Student: The target is a phosphoserine phosphatase from Myxococcota, possibly just one domain of the protein.

Its sequence is: MTASYFDVDGTLVSSNLMHTAVWYMANDINPLRSAKQLGRLLLRAPKLLVAELTDRRAFNELLFEAFRGTTEDRLHVLADEAFEWCMRANIYAGARDIVTRAKDLGHEVVFVSGALDFLLARLATELGADHYVGNRLEIHDGRATGKLLRPVVAGPNKSRLIANHARDHGHELAECFGYSDSYSDVPMLSVVGRPAVINPDPKLLRLARTYQWPIIELT

The starting minibinder, 90 residues long, is: SYKKLIKLAKKDLKKALKKAKKKVAKGEKVTKTEKSLVLIYLFIAINLLKFRNKDLKEKLIKKFDDMDKNFEEKFDEIEEIIEEIEEELQ

Predicted complex (target, then binder):
Amino acid sequence: MTASYFDVDGTLVSSNLMHTAVWYMANDINPLRSAKQLGRLLLRAPKLLVAELTDRRAFNELLFEAFRGTTEDRLHVLADEAFEWCMRANIYAGARDIVTRAKDLGHEVVFVSGALDFLLARLATELGADHYVGNRLEIHDGRATGKLLRPVVAGPNKSRLIANHARDHGHELAECFGYSDSYSDVPMLSVVGRPAVINPDPKLLRLARTYQWPIIELT
Amino acid sequence: SYKKLIKLAKKDLKKALKKAKKKVAKGEKVTKTEKSLVLIYLFIAINLLKFRNKDLKEKLIKKFDDMDKNFEEKFDEIEEIIEEIEEELQ
Repeated sequence: MTASYFDVDGTLVSSNLMHTAVWYMANDINPLRSAKQLGRLLLRAPKLLVAELTDRRAFNELLFEAFRGTTEDRLHVLADEAFEWCMRANIYAGARDIVTRAKDLGHEVVFVSGALDFLLARLATELGADHYVGNRLEIHDGRATGKLLRPVVAGPNKSRLIANHARDHGHELAECFGYSDSYSDVPMLSVVGRPAVINPDPKLLRLARTYQWPIIELT
Repeated sequence: SYKKLIKLAKKDLKKALKKAKKKVAKGEKVTKTEKSLVLIYLFIAINLLKFRNKDLKEKLIKKFDDMDKNFEEKFDEIEEIIEEIEEELQ
């Protein structure tokens, strides 16, 4: 049995996790809270960029800290619209074709992403994925605490999550496919027998050329 | 106030765009991180306009949907958006 494991942000969709945070803060019912939250994100953007480049687990934790105090009901009530704006509108034209090809090979299609799980679930339905693993906000008394439930879906944790999924579903990793755009996902790409890179960053591109991993461009 | 916040977002957007344009002028490829920063500042600036001119915000947000695609071809369009923001802030 075989699976295809897909990263999402930058791989299947052109947008990233910061789009989600900005969208939710922009859509606060209270205009003054919305402006304040957007201003806070504006000031934090350079710090988030540095974290993205240095430690993707830390980036995820820092980004989703912005959701502290957001009610679970609000996250759910707005989830369809957040999905439309932040993910569906930004799906690469060729993403459906790659997912369809994996399904035609008889592969289980699995998304492994730092995206919030309830938004990733919608993307899985939209593109026909069989499973997904995404970040989950810690909720206490109906409100996000600002923390993520562990494991944080980023970097080396993605390789462990993929190995666990393959074991639990009887997939041979040596036969599995893996797709990503980011050097931070080299651990994920390294555990599968058939890695490929989609719109790779410069570091990942050099690695793919060295190891002769397929290079795919999506628009 | 939100006028000052819009001015700050515009300033950050202009700086990020200038850096991206400079790289393209050198024949270099804009990184996904650099593209994301421009688009995040653009999205914040457009959304902040709802507190000053809701009709302008609605007009400009529709242009955002296709900015991720062919980003390096959109620099003139983003500059037009910046000019509209500047006119609104006068």

What site does it address?

Tutor: A largely helical surface, where the target's Met18, Val22, Leu38, Leu42 and Leu49 form a hydrophobic stretch. The site also includes its His19 and Trp85, and polar loop residues such as Ser14, Asn16 and Asp181. Every structure and outcome we discuss is a computational prediction, not a measurement.

Student: What happens with D65S, in the binder's third helix?

Tutor: It ranks far higher than the starting design and becomes the parent, the design that further mutations build on. Asp65 only grazes the target's Trp85, Ala89 and Asn90, and Ser65 has no stable contact in this model. The gain may come from removing a charge that is costly to shield from water and has no partner.

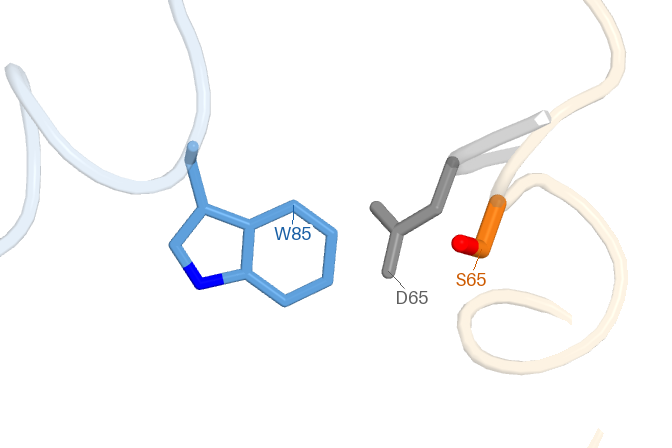
D65S beside target Trp85, with the old side chain in gray, the new one in orange and the target in blue. Throughout, dashed lines are the polar contacts of just the one model drawn; some don't hold up in repeat predictions, and the text doesn't count them.

Student: And S36A, in the second helix?

Tutor: That variant underperforms in silico, so Ser36 stays. In the parent, serine lightly touches the target's Asn16 and Leu49, while alanine only brushes Asn16. The serine hydrogen-bonds to Asn16 in the starting model, which suggests that a polar group is useful here.

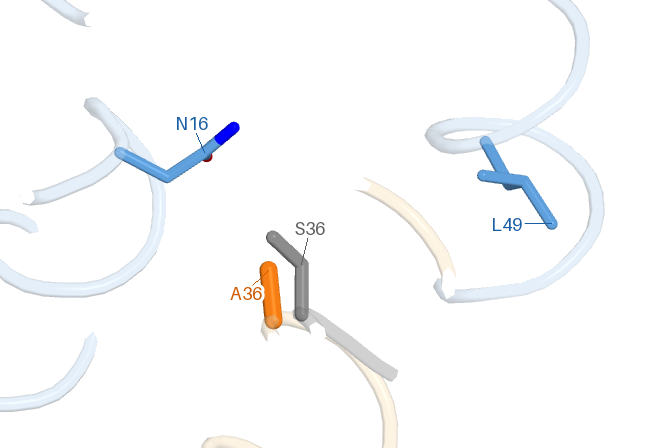
S36A with target Asn16 and Leu49.

Student: What about I40T, one turn along?

Tutor: It is predicted to bind more tightly and is carried forward. Ile40 rests against the target's Met18 and His19, whereas Thr40 only skims Met18, Ala45 and Leu49. The binder's Lys32 also stops packing against target Asn199. Lighter contact doesn't explain a gain, though a smaller, more polar residue may be easier to accommodate.

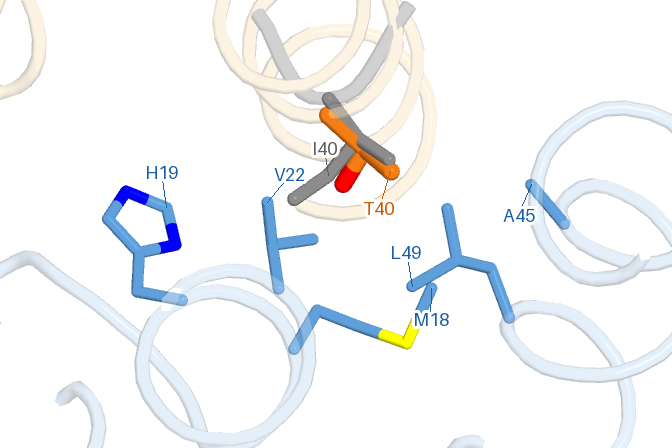
I40T among target Met18, His19, Val22, Ala45 and Leu49.

Student: How does D66F fare in the third helix?

Tutor: It ranks far lower and is dropped. Neither residue holds a contact with the target, so the interface offers no direct explanation. Perhaps an exposed aromatic ring suits the binder's own surface poorly.

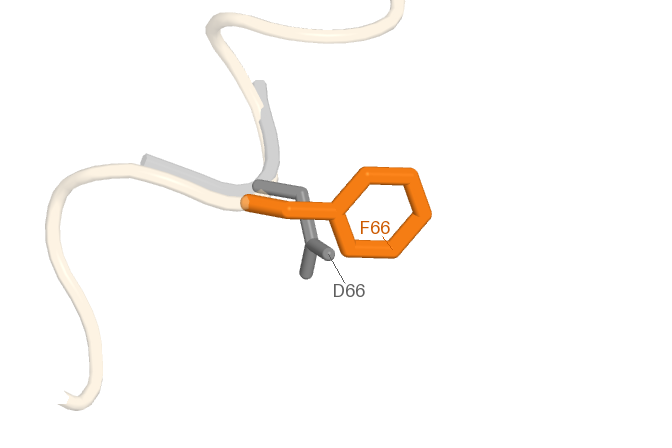
D66F, with no target residue near enough to be drawn.

Student: What does F43Q/D68F do?

Tutor: The pair outperforms the parent in silico and replaces it. In the second helix, Phe43 lies against the target's His19, Val22 and Trp23. Gln43 keeps the His19 and Val22 contacts and adds a hydrogen bond to the His19 backbone. In a binder loop, Asp68 touches target Ser14, Ser15 and Asn90 and hydrogen-bonds to His19, while Phe68 packs against both serines and His19. The binder's Lys50 also gains a hydrogen bond to target Ser34. This comparison alone can't credit either mutation.

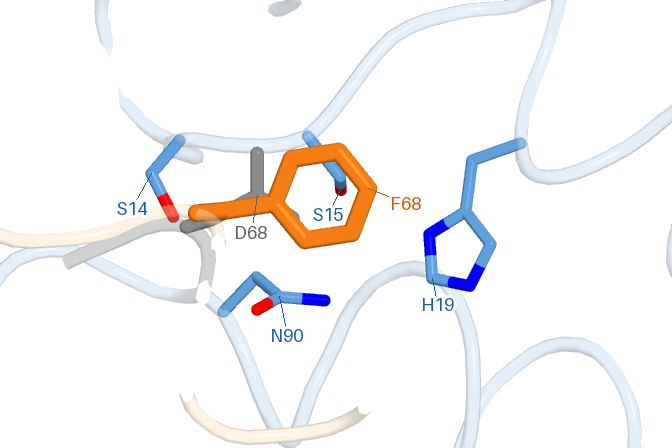
D68F with target Ser14, Ser15, His19 and Asn90.

Student: So the parent now carries D65S/I40T/F43Q/D68F. What if I61V is added?

Tutor: It is predicted to be tolerated, with no clear gain, so Ile61 remains. This third-helix position goes from grazing the target's Trp85 to packing against it. Either branched hydrophobic residue seems adequate.

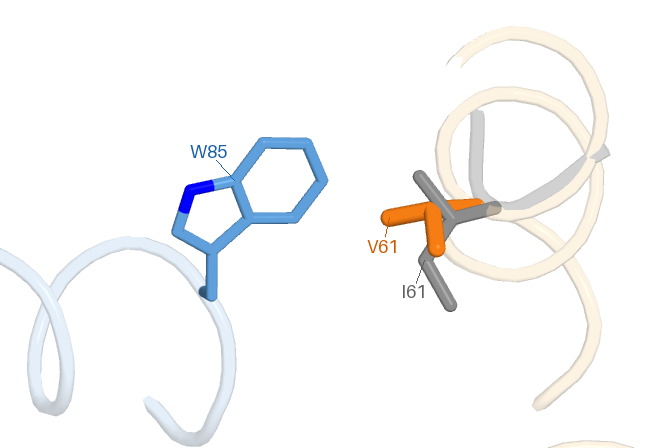
I61V next to target Trp85.

Student: And S36D?

Tutor: It ranks about level with the parent and isn't adopted. Aspartate keeps serine's hydrogen bond to target Asn16, but loses Leu49 and sits near the like charge of Glu52. Meanwhile, the binder's Lys32 switches its salt bridge from target Asp181 to Glu52. Taken with alanine, this suggests that hydrogen bonding is what matters at position 36.

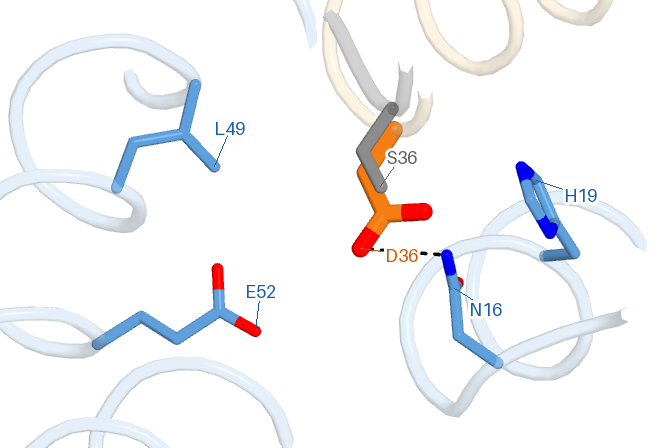
S36D with target Asn16, His19, Leu49 and Glu52.

Student: What about L8V, in the first helix?

Tutor: Predicted binding is essentially unchanged, and the parent keeps Leu8. Both side chains reach the target's Leu42, so a shorter hydrophobic group apparently suffices.

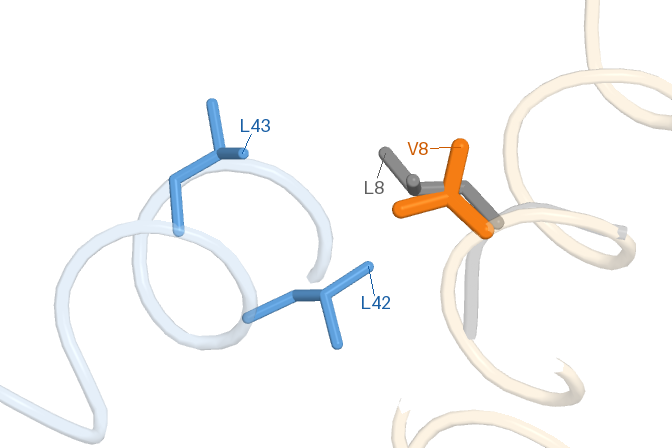
L8V near target Leu42 and Leu43.

Student: How does L5F/F68L compare?

Tutor: It is predicted to be very damaging, and neither mutation is kept. In the first helix, Phe5 sits on the target's Gly39 as Leu5 does. Leu68 retains target Ser15 and His19 but gives up Ser14. The second helix also changes its contacts: Thr33 gains a hydrogen bond to target Glu52, while Ser36 and Leu37 lose target Leu49, and Ile44 loses target Leu41. A bulky ring at position 5 might displace the binder, but the two effects aren't separated.

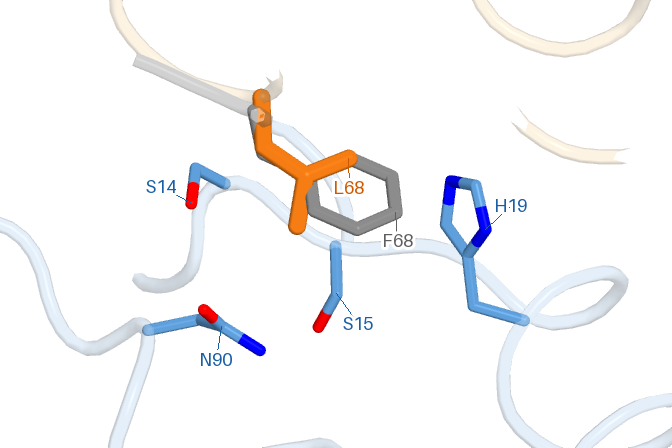
F68L with target Ser14, Ser15, His19 and Asn90.

Student: What is the prediction for A9M?

Tutor: The variant is expected to bind much more weakly, so Ala9 stays. Both residues meet the target's Leu42 from the first helix. With methionine, however, the binder's Tyr2, Thr33 and Ser36 lose target Ala35, Leu53 and Leu49, respectively. Such scattered losses suggest that the longer side chain wedges the surfaces apart.

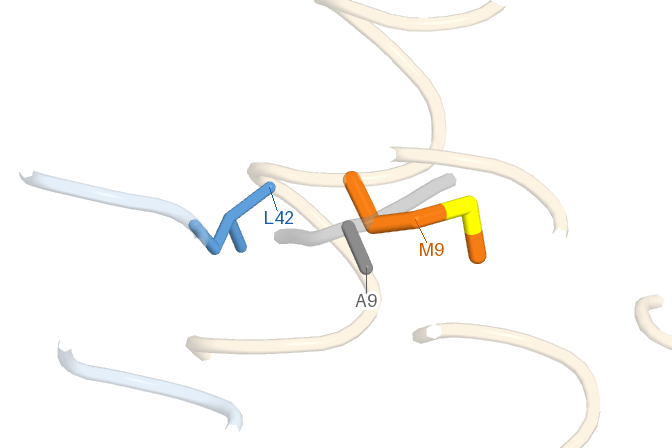
A9M facing target Leu42.

Student: And F68N?

Tutor: It ranks about the same, leaving Phe68 in place. Asn68 still lies against the target's Ser14 and Ser15, and trades the His19 contact for a hydrogen bond to Asn90. An aromatic ring therefore seems unnecessary in this loop.

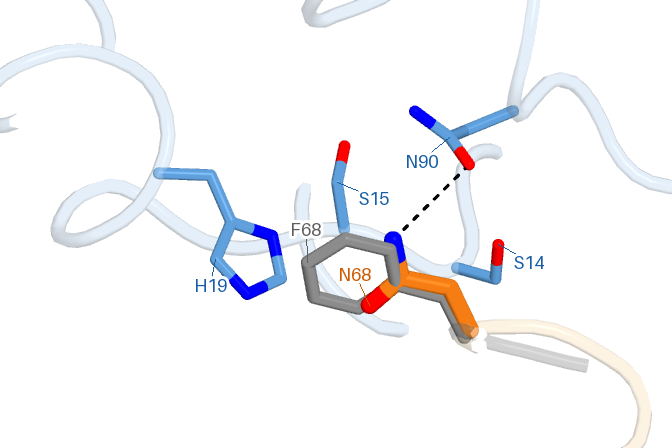
F68N beside target Ser14, Ser15, His19 and Asn90.

Student: What does K35N do in the second helix?

Tutor: It is expected to hurt and is left out. Lys35 only brushes the target's Ser14, and Asn35 has no lasting contact, which explains little. Asparagine favors helices less than lysine does, so the cost may lie within the binder.

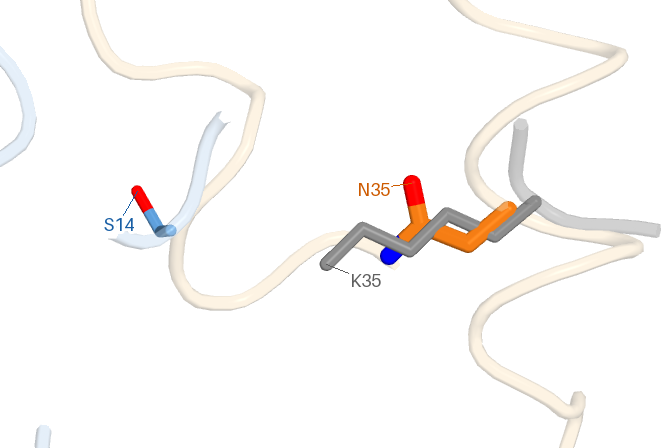
K35N near target Ser14.

Student: How about F64Y, in the third helix?

Tutor: This one ranks lower, and Phe64 is retained. Phenylalanine packs against the target's His19, which tyrosine hardly reaches. The binder's Thr33, Ser36 and Leu37 also lose target Leu53, Leu49 and Ala45, respectively. The added hydroxyl may fit poorly and shift the binder.

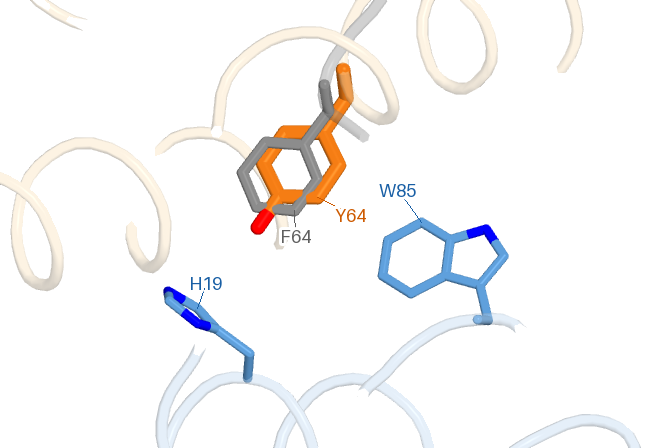
F64Y with target His19 and Trp85.

Student: What happens with Q43L?

Tutor: It underperforms in silico, so Gln43 stays. Leucine keeps the target's His19 and Val22 and adds Trp85, but its side chain can't hydrogen-bond to the His19 backbone. The bond from binder Lys50 to target Ser34 disappears too. Glutamine's polar tip seems worth more than extra hydrophobic contact, which also fits the F43Q/D68F result.

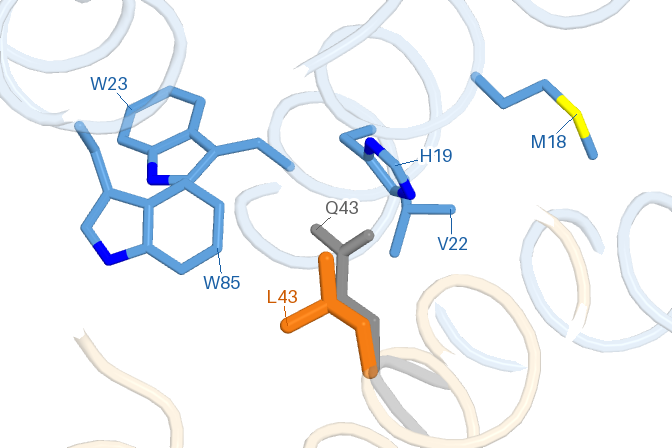
Q43L among target Met18, His19, Val22, Trp23 and Trp85.

Student: And N47Q, one turn further on?

Tutor: The mutation is predicted to be neutral and isn't carried forward. Both amides rest against the target's Ala26, so the extra length appears to matter little.

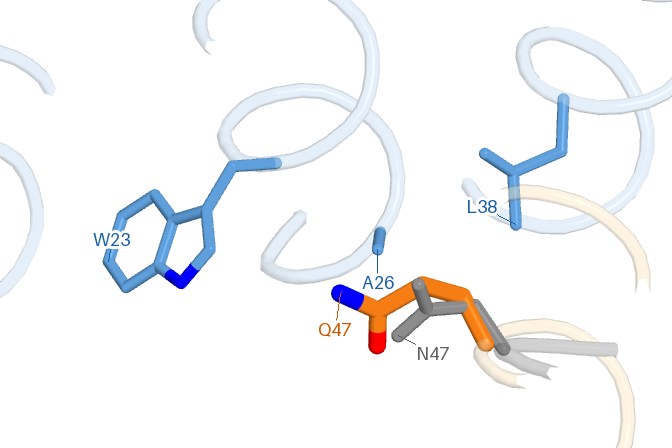
N47Q with target Trp23, Ala26 and Leu38.

Student: What about K32R/I44M, both in the second helix?

Tutor: Together they rank far lower, and the parent stands. Arg32 keeps the salt bridge to target Asp181, but moves its backbone hydrogen bond from target Asn199 to Asp9 and comes near the target's positively charged Arg56. Met44 keeps target Val22, Leu41 and Leu42, but loses isoleucine's contact with Leu38. Charge repulsion, poorer hydrophobic fit or both could be responsible.

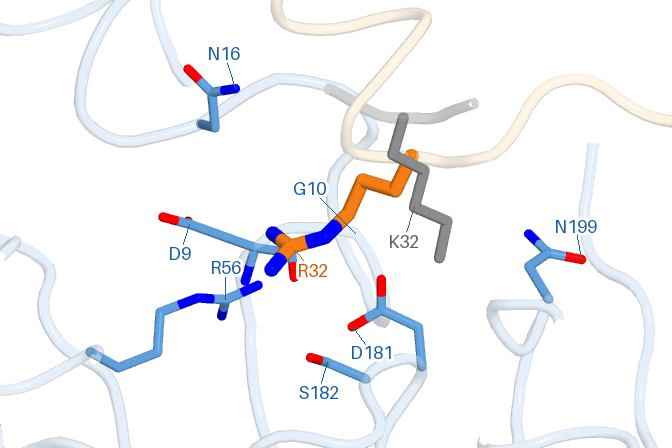
K32R with nearby target residues, including Asp9, Arg56, Asp181 and Asn199.

Student: How does L37S fare?

Tutor: It is predicted to be tolerated, ranking about level, and Leu37 is kept. Leucine covers the target's Ala45, Pro46 and Leu49, while serine merely grazes Leu49. Neighbors in the second helix may compensate, since Ser36 gains a hydrogen bond to target Glu52 and Tyr41 picks up target Ala45 and Leu49.

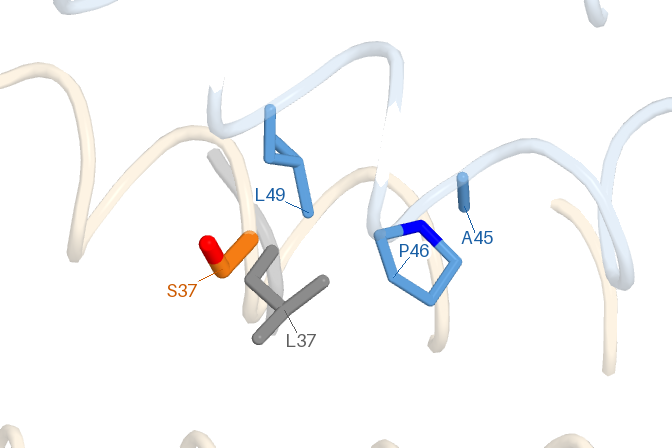
L37S opposite target Ala45, Pro46 and Leu49.

Student: Which design is best overall?

Tutor: The one carrying I40T/F43Q/D65S/D68F. It ranks far higher than the start, and its interface is predicted with confidence.

Its sequence is: SYKKLIKLAKKDLKKALKKAKKKVAKGEKVTKTEKSLVLTYLQIAINLLKFRNKDLKEKLIKKFSDMFKNFEEKFDEIEEIIEEIEEELQ

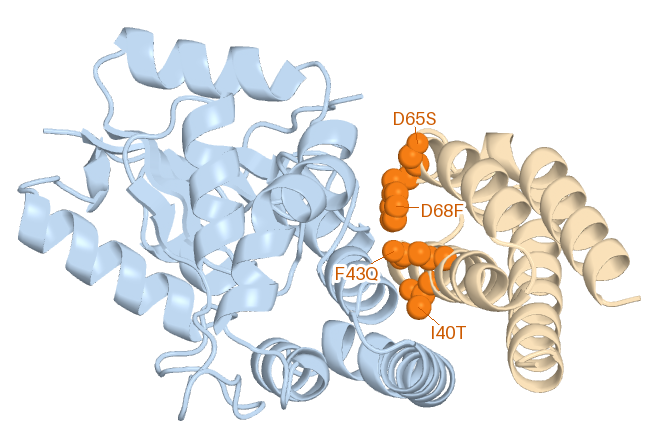
The whole final complex, with the target in pale blue, the binder in pale orange and the side chains that differ from the start as orange spheres.

Student: What does this target want from a binder?

Tutor: The predictions favor a helix laid along the target's hydrophobic stretch, with the binder's Tyr41, Ile44, Leu48 and Phe51 supplying nonpolar contact and its Lys32 and Lys50 making polar links. Within that helix, they prefer a hydrogen-bonding residue at 36 for target Asn16, threonine over isoleucine at 40, and glutamine at 43 for the backbone of target His19.

On the binder's flanks, they favor small Ala9 against target Leu42, Phe64 against target His19, and a small, uncharged Ser65, which rests on target Trp85 in the final model. Binder positions 8, 37, 47 and 61 allow some variation, and 68 accepts asparagine as well as phenylalanine.

The predictions argue against methionine at 9, asparagine at 35, tyrosine at 64, aspartate at 65, phenylalanine at 66, and removing the polar group at 36 or 43. They also strongly disfavor L5F/F68L and K32R/I44M, judged as pairs.